Engineer: The target, a bacterial DUF3791 domain-containing protein, presents nonpolar helical surface mixed with charged side chains and a flexible-looking loop. How does a 94-residue minibinder cover the greasy parts while accommodating the charges?

The target sequence is MVKKLKLPEGEGGMTKTDRNILEYIVVCISEFAVRYGMHMKDAYIYLKQYKGIEFLKEFYDVEHTLSFDDVLDDLYAICRKNGGAA

The starting binder is SPIEAAAKVMIQLINEAKNPNELFAIFIMADVFFDMQEETSDEEYVKKVSKELILALKKRFEKIAKSDDDDDDDDDIDYDELEDALNEKLKSLQ

Predicted structure:
């Protein structure tokens, strides 16, 4: 399952938190793409453009404890608030 | 440096990737990580390391596309999408 790709631990320059956030963001983009019938590239471009990626980085501590249905609702709402069309 | 160490980790993932979906996931993680670093690091240095990583992604993509077995499948693939994303990112880093 490609969306469960894990960053190796150990000596990287990334903190453990950074790795967790990056892995989480990839999964959220994949789930968003599935819910809204988009290719992964288009979902990433949309979420990045309308502050969805920023939202996930900023609120990771809360969002990663929620169901994906709730997370995707939050992403949809934040993107629409910031100018997204759908 | 921390940025170079992170790039080495991502190059390791790139060399182990088996399909375009895994490469696209690595591309997303790298893109997001380097955006986070540009807020706290020298922009030109981050661009240099990003460029090296995108070139590694392109090299691996070409190997996977060339050796794809084709029995199937199918899927999904996003070879064109991934190639476009990599080329566009590389162009923005020039």
């Amino acid at each position: 399952m490609v969306k469960k790709l894990k960053l190796p631990e150990g000596e990287g320059g990334m903190t453990k938190t950074d790795r967790n956030i990056l892995e989480y963001i990839v999964v959220c983009i994949s789930e968003f793409a599935v819910r809204y019938g988009m290719h992964m590239k288009d979902a990433y471009i949309y979420l990045k453009q309308y502050k969805g990626i920023e939202f996930l980085k900023e609120f990771y501590d809360v969002e990663h404890t929620l169901s994906f249905d709730d997370v995707l609702d939050d992403l949809y709402a934040i993107c629409r608030k910031n100018g997204g069309a759908a | 440096s921390p940025i170079e160490a992170a790039a080495k980790v991502m190059i390791q993932l790139i060399n182990e990737a088996k399909n375009p979906n895994e490469l696209f996931a690595i591309f997303i993680m790298a893109d997001v990580f380097f955006d986070m670093q540009e807020e706290t690091s020298d922009e030109e240095y981050v661009k240099k390391v990003s460029k090296e990583l995108i070139l590694a992604l392109k090299k691996r993509f070409e190997k996977i596309a060339k050796s794809d077995d084709d029995d199937d499948d199918d899927d999904d693939i996003d070879y064109d999408e991934l190639e476009d994303a990599l080329n566009e990112k590389l162009k923005s880093l020039q």

Analyst: All structures and binding outcomes here are computational estimates, and none has been measured. Every mutation is in the binder, made on the best design so far, which we call the parent.

Engineer: Take alanine 5 to glutamine and aspartate 31 to tryptophan. Ala5 touches target Gly12, while Asp31 hydrogen-bonds to target Tyr44 and pairs with Lys48. How does this variant compare with the parent?

Analyst: It is predicted to bind far worse, with no reliable docked structure. Tryptophan cannot keep the salt bridge, a plausible cause, though either mutation could contribute.

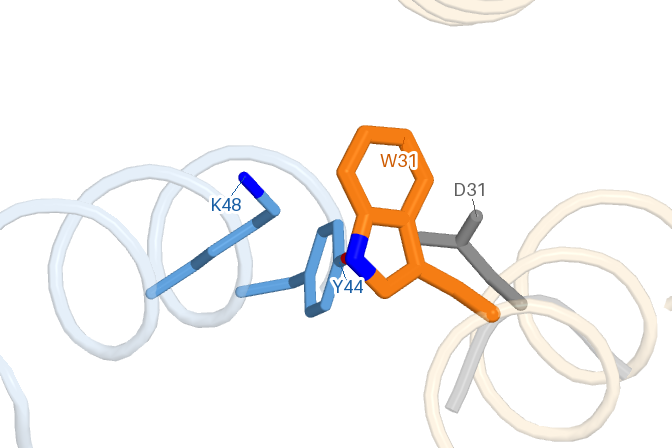
Aspartate 31 to tryptophan near target Tyr44 and Lys48, with the old side chain gray, the new one orange and target residues blue. Each close-up shows one of several predicted models, with close polar atoms joined by dashes; only those that persist from model to model count as bonds in the text.

Engineer: What do you expect from alanine 5 to valine and alanine 6 to glutamate? They rest against target Gly12 and Met14, respectively.

Analyst: Predicted binding stays about the same. Glu6 gains a salt bridge to target Arg19, but Val5 only grazes the loop, and binder Val9 and Met10 leave target Met14. Gains and losses may cancel.

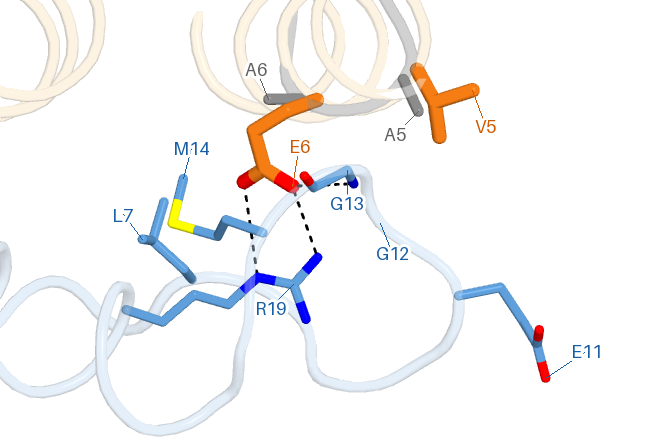
Alanine 5 to valine and alanine 6 to glutamate near target Gly12, Met14 and Arg19.

Engineer: Are aspartate 42 to proline and glutamate 81 to aspartate likely to strengthen binding? Binder Asp42 has no steady contact. Glu81 lies against target His39 and Lys41, near the target's own Asp42.

Analyst: Yes, that is the prediction, so this becomes the parent. Asp81 hydrogen-bonds to target His39 and keeps Lys41. The shorter acid may ease repulsion from target Asp42, although Pro42, also without contacts, could help indirectly.

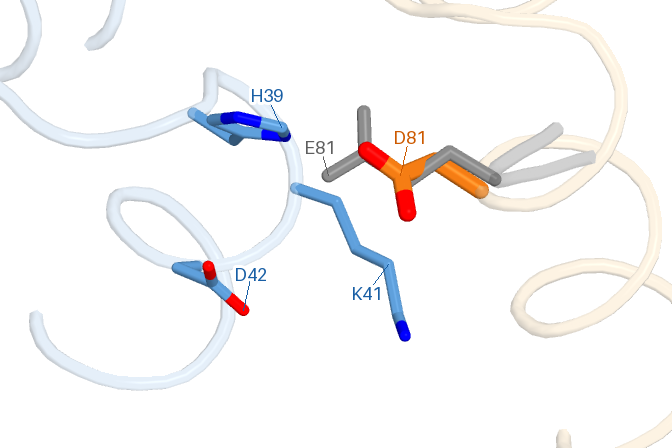
Glutamate 81 to aspartate near target His39, Lys41 and Asp42.

Engineer: Stronger, weaker or unchanged: phenylalanine 24 to asparagine with aspartate 76 to serine? Phe24 packs against target Met40 and Lys41, and Asp76 hydrogen-bonds to the backbone of target Val2.

Analyst: Much weaker, by prediction. Asn24 hardly reaches its neighbors, Ser76 loses the hydrogen bond, and the binder shifts. A small polar residue probably covers target Met40 poorly.

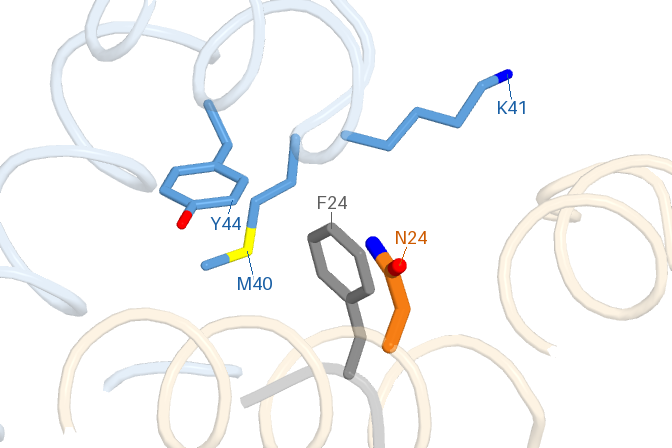
Phenylalanine 24 to asparagine near target Met40 and Lys41.

Engineer: Consider leucine 13 to isoleucine, glutamate 22 to isoleucine, isoleucine 28 to tyrosine and methionine 36 to asparagine. On the target, Leu13 touches Leu7 and Pro8, Glu22 grazes Leu5, Ile28 meets Val26, Ile29 and Tyr44, and Met36 meets Lys57. How does this compare?

Analyst: Predicted binding is far worse, and no dependable pose emerges. Tyrosine may not fit Ile28's nonpolar niche, but four mutations obscure the cause.

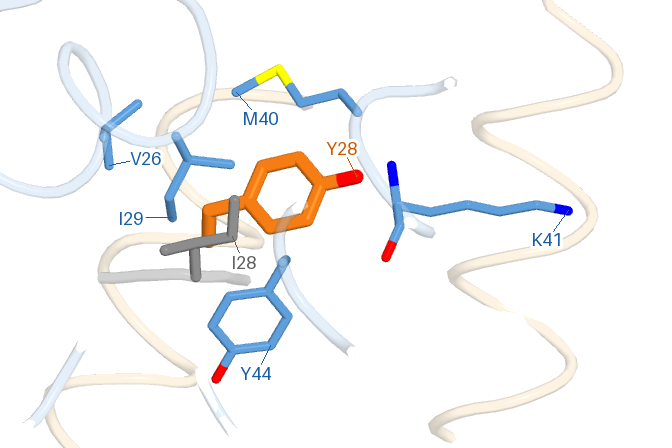
Isoleucine 28 to tyrosine near target Val26, Ile29 and Tyr44.

Engineer: What about alanine 6 to glutamate, methionine 29 to lysine, aspartate 75 to leucine and lysine 91 to alanine? Ala6 touches target Gly13 and Met14, and Met29 spans target Leu5, Leu7, Leu22, Glu23 and Val26. The others lack steady contacts.

Analyst: They are expected to strengthen binding, and all four carry forward. Glu6 pairs with target Arg19 and hydrogen-bonds to the Gly13 backbone. Lys29 pairs with target Glu23 while its carbon chain still covers Leu22 and Val26. Matching both charges may explain the gain, though neither is isolated.

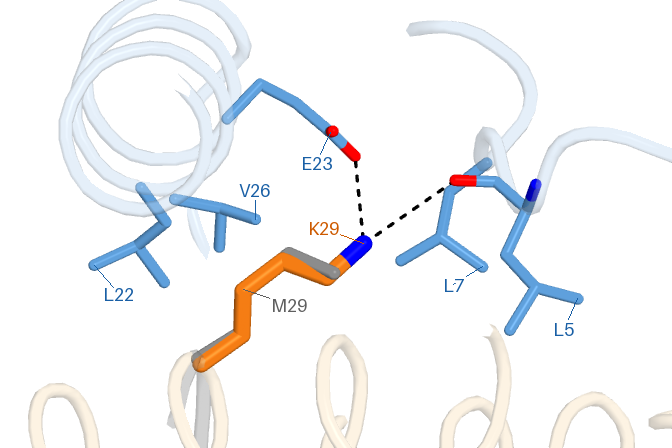
Methionine 29 to lysine near target Leu22, Glu23 and Val26.

Engineer: Is glutamate 6 to aspartate with methionine 36 to leucine likely to help? Glu6 holds target Gly13, Met14 and Arg19, and Met36 leans on target Lys57.

Analyst: No, it is predicted to weaken binding greatly. Leu36 keeps its contact, and Asp6 bonds to the loop backbone but loses target Arg19, apparently being too short.

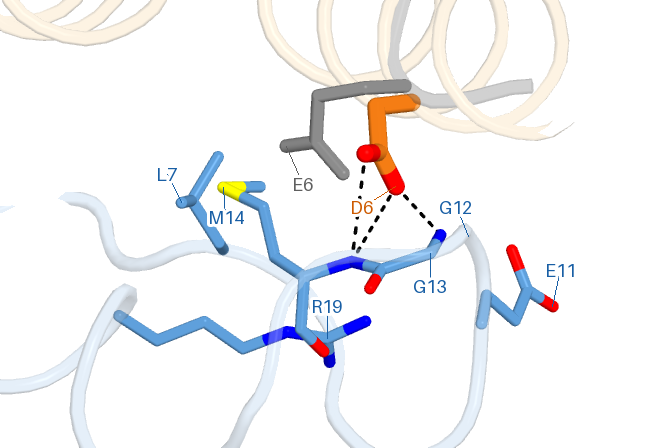
Glutamate 6 to aspartate near target Gly13, Met14 and Arg19.

Engineer: How would you class isoleucine 26 to leucine with aspartate 35 to leucine? Ile26 brushes target Leu5, and Asp35 pairs with target Lys48.

Analyst: As a much weaker predicted binder. Leu26 has no steady contact. Leu35 touches target Lys48 without balancing its charge, probably a poor exchange for a salt bridge.

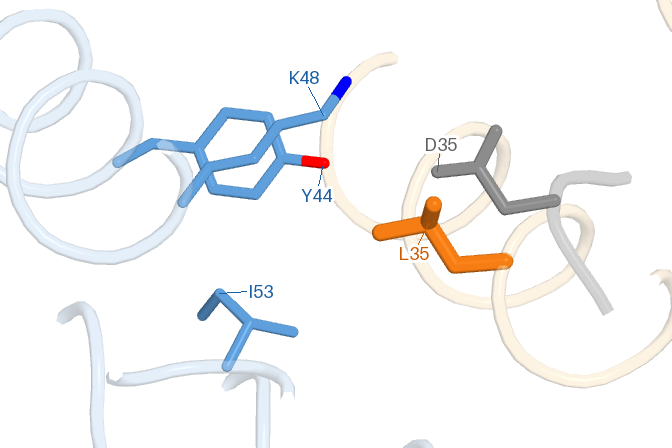
Aspartate 35 to leucine near target Lys48.

Engineer: Asp31 engages target Tyr44 and Lys48, and Asp76 now just grazes target Met40. How does binding compare after aspartate 31 to glycine and aspartate 76 to leucine?

Analyst: It is modelled as far worse. Leu76 reaches target Val2, but Gly31 gives up the hydrogen bond and salt bridge. Glycine may also loosen the helix.

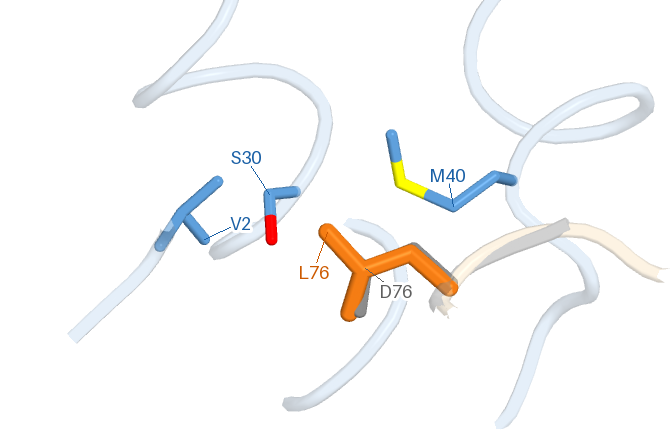
Aspartate 76 to leucine near target Val2 and Met40.

Engineer: What should leucine 13 to valine and phenylalanine 24 to methionine do? Leu13 touches target Leu7, and Phe24 covers target Met40 and Lys41.

Analyst: Next to nothing, by prediction, so the parent stays. Val13 loses contact, while Met24 keeps both partners, suggesting that another sizable nonpolar residue can serve here.

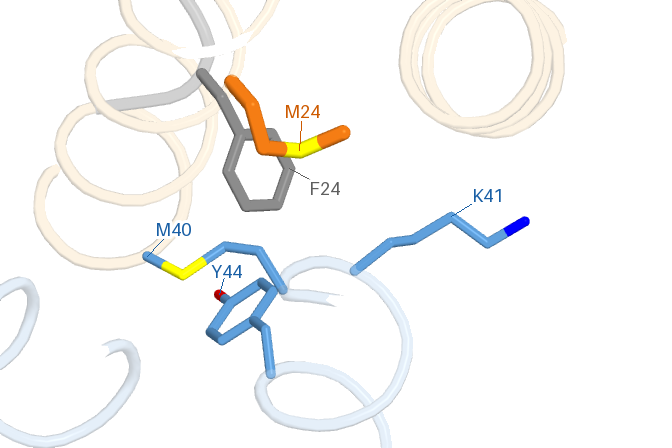
Phenylalanine 24 to methionine near target Met40 and Lys41.

Engineer: Are methionine 10 to phenylalanine, isoleucine 28 to aspartate, aspartate 31 to tryptophan and isoleucine 77 to tryptophan likely to help? On the target, Met10 grazes Met14, Ile28 meets Val26, Ile29 and Tyr44, and Asp31 binds Tyr44 and Lys48. Ile77 has no steady partner.

Analyst: No, predicted binding is far weaker, with no trustworthy pose. Burying a charge at 28 and removing one at 31 are both plausible causes.

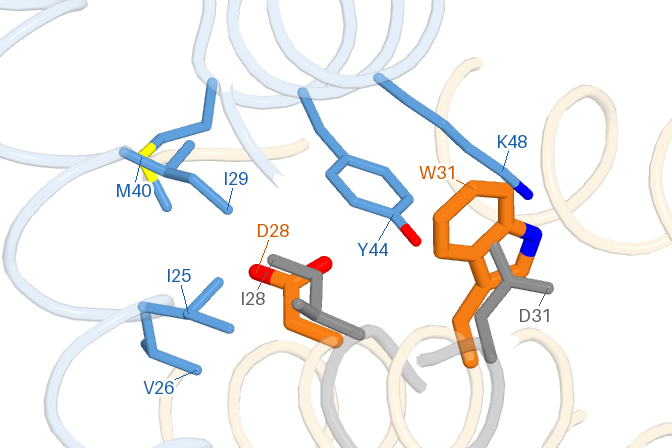
Isoleucine 28 to aspartate and aspartate 31 to tryptophan, overlaid on the parent's pose near target Val26, Ile29, Tyr44 and Lys48.

Engineer: Where does asparagine 19 to glutamine with phenylalanine 24 to methionine fall? Asn19 lacks steady contacts, and Phe24 meets target Met40 and Lys41.

Analyst: Among the weaker predicted binders. Met24 again keeps both partners and Gln19 gains none, while binder Ile28 slips off target Val26 and Ile29. That also happens in the neutral Met24 variant, so the contacts leave the difference largely unexplained.

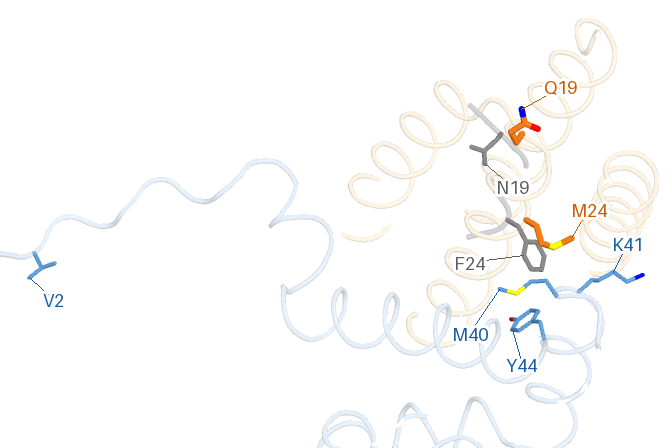
Asparagine 19 to glutamine and phenylalanine 24 to methionine, with target Val2, Met40 and Lys41.

Engineer: Glu6 and Lys29 pair with target Arg19 and Glu23. How does the binder fare after glutamate 6 to lysine and lysine 29 to glutamine?

Analyst: Far worse, in the predictions. Lys6 keeps only target Met14, and Gln29 only target Val26. Both salt bridges vanish, and target Arg19 may repel the new lysine.

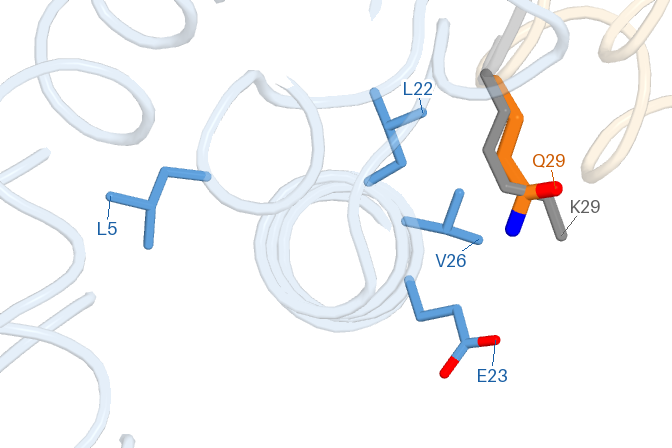
Lysine 29 to glutamine near target Leu22, Glu23 and Val26.

Engineer: What would aspartate 76 to glycine and alanine 85 to methionine do? The old residues only skim target Met40 and Lys41, respectively.

Analyst: They are predicted to strengthen binding, making this the parent. Met85 packs against target Lys41 and Tyr44, plausibly filling space that alanine leaves open. Gly76 still hardly touches the target but might relax its own loop.

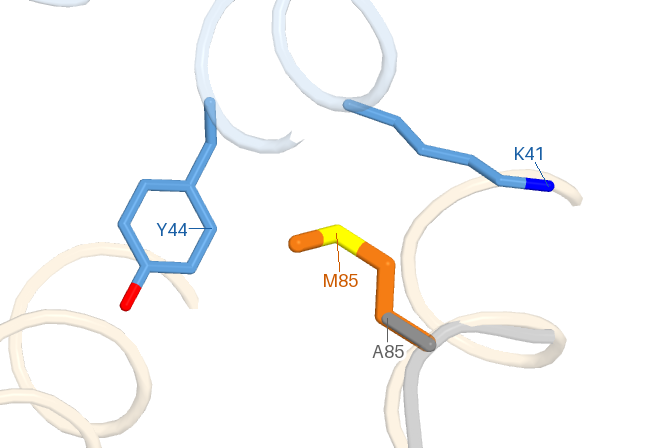
Alanine 85 to methionine near target Lys41 and Tyr44.

Engineer: Are valine 9 to glutamate and alanine 25 to lysine likely to strengthen binding? Val9 brushes target Glu11 and Gly12, and Ala25 brushes target Val26.

Analyst: No, they are expected to weaken it greatly, although Glu9 pairs with target Arg19 and Lys25 packs on target Val26. The contacts don't explain this, but placing lysine's charge against nonpolar surface may be costly.

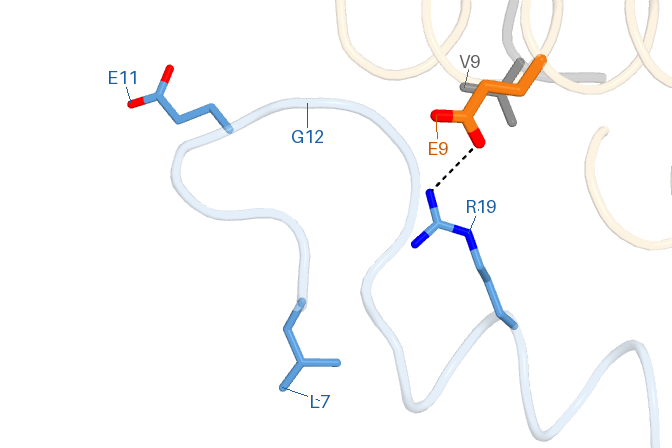
Valine 9 to glutamate near target Glu11, Gly12 and Arg19.

Engineer: How do you sort glutamate 6 to glycine with lysine 29 to methionine? Glu6 grips the target's loop and Arg19, and Lys29 meets target Leu22, Glu23 and Val26.

Analyst: Much weaker, as computed. Met29 regains target Leu5 and Leu7, but Gly6 scarcely touches the loop. The added packing apparently cannot offset two lost salt bridges and a lost hydrogen bond.

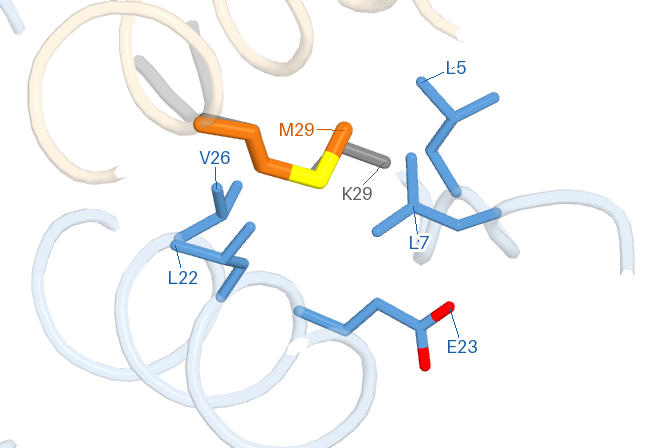
Lysine 29 to methionine near target Leu5, Leu7, Leu22, Glu23 and Val26.

Engineer: How does glutamate 6 to aspartate with valine 32 to isoleucine compare? Glu6 has those same partners, and Val32 touches target Leu22 and Lys57.

Analyst: It is expected to bind worse. Ile32 reaches target Leu22, Ile25, Tyr44 and Ile53, but Asp6 again misses target Arg19, the likelier liability.

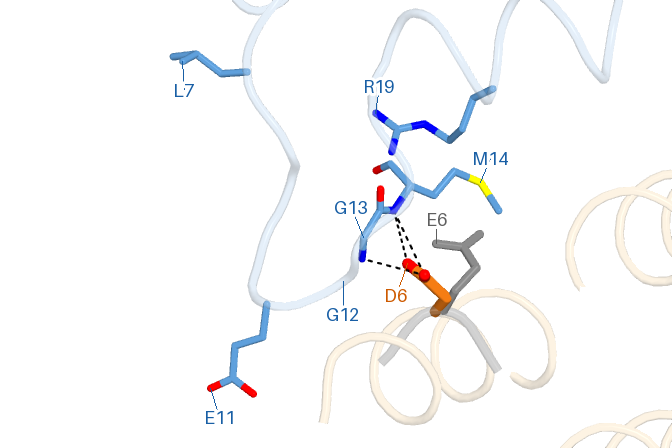
Glutamate 6 to aspartate beside target Gly12, Met14 and Arg19.

Engineer: What do you expect from alanine 25 to phenylalanine, isoleucine 26 to valine, methionine 36 to aspartate and methionine 85 to tryptophan? On the target, Ala25 grazes Val26, Met36 meets Lys57, and Met85 covers Lys41 and Tyr44. Ile26 has no steady contact.

Analyst: The variant is predicted to bind much more weakly. Phe25 reaches target Val2 and Val26, Asp36 pairs with target Lys57, Trp85 keeps its partners, and Val26 of the binder adds nothing. However, binder Ile28, Lys29 and Asp84 lose target Ile29, Glu23 and Lys41, respectively, perhaps displaced by the added bulk.

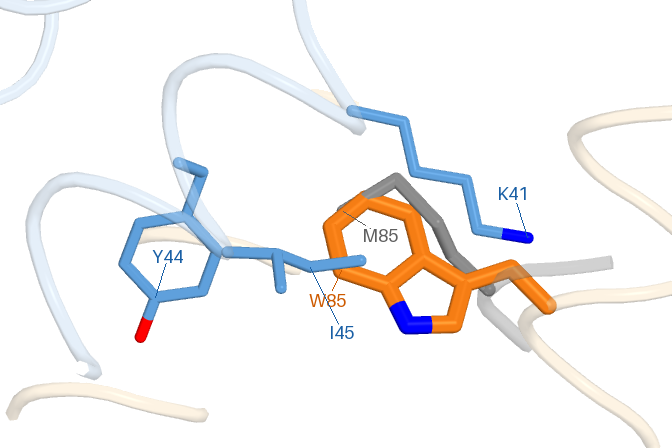
Methionine 85 to tryptophan near target Lys41 and Tyr44.

Engineer: Which design is best overall, and what does this target want?

Analyst: The variant that introduces Gly76 and Met85 is best, and it also inherits Glu6, Lys29, Pro42, Leu75, Asp81 and Ala91. It has a confidently modelled interface and is predicted to bind far better than the start.

Its sequence is SPIEAEAKVMIQLINEAKNPNELFAIFIKADVFFDMQEETSPEEYVKKVSKELILALKKRFEKIAKSDDDDDDDLGIDYDDLEDMLNEKLASLQ

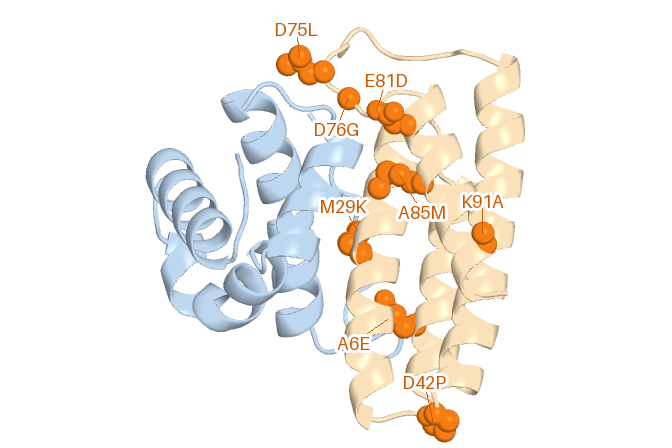
The final complex, with the target pale blue, the binder pale orange and side chains that differ from the start as orange spheres.

Analyst: The predictions favor a nonpolar center ringed by matched charges. At the center, they favor binder Ile28 against target Val26, Ile29 and Tyr44, a sizable nonpolar residue at 24 over target Met40, and Met85 against target Lys41 and Tyr44. Binder Val32 and Met36 cover target Leu22 and Lys57.

Around that, they favor Glu6, long enough to reach target Arg19, Lys29 for target Glu23, acids at 31 and 35 for target Lys48, and Asp81 for target His39. They disfavor shortening or reversing the acid at 6, trading salt bridges for nonpolar contact, putting polar residues at 24 or 28, and enlarging Ala25. Since every variant combines mutations, each preference remains an inference.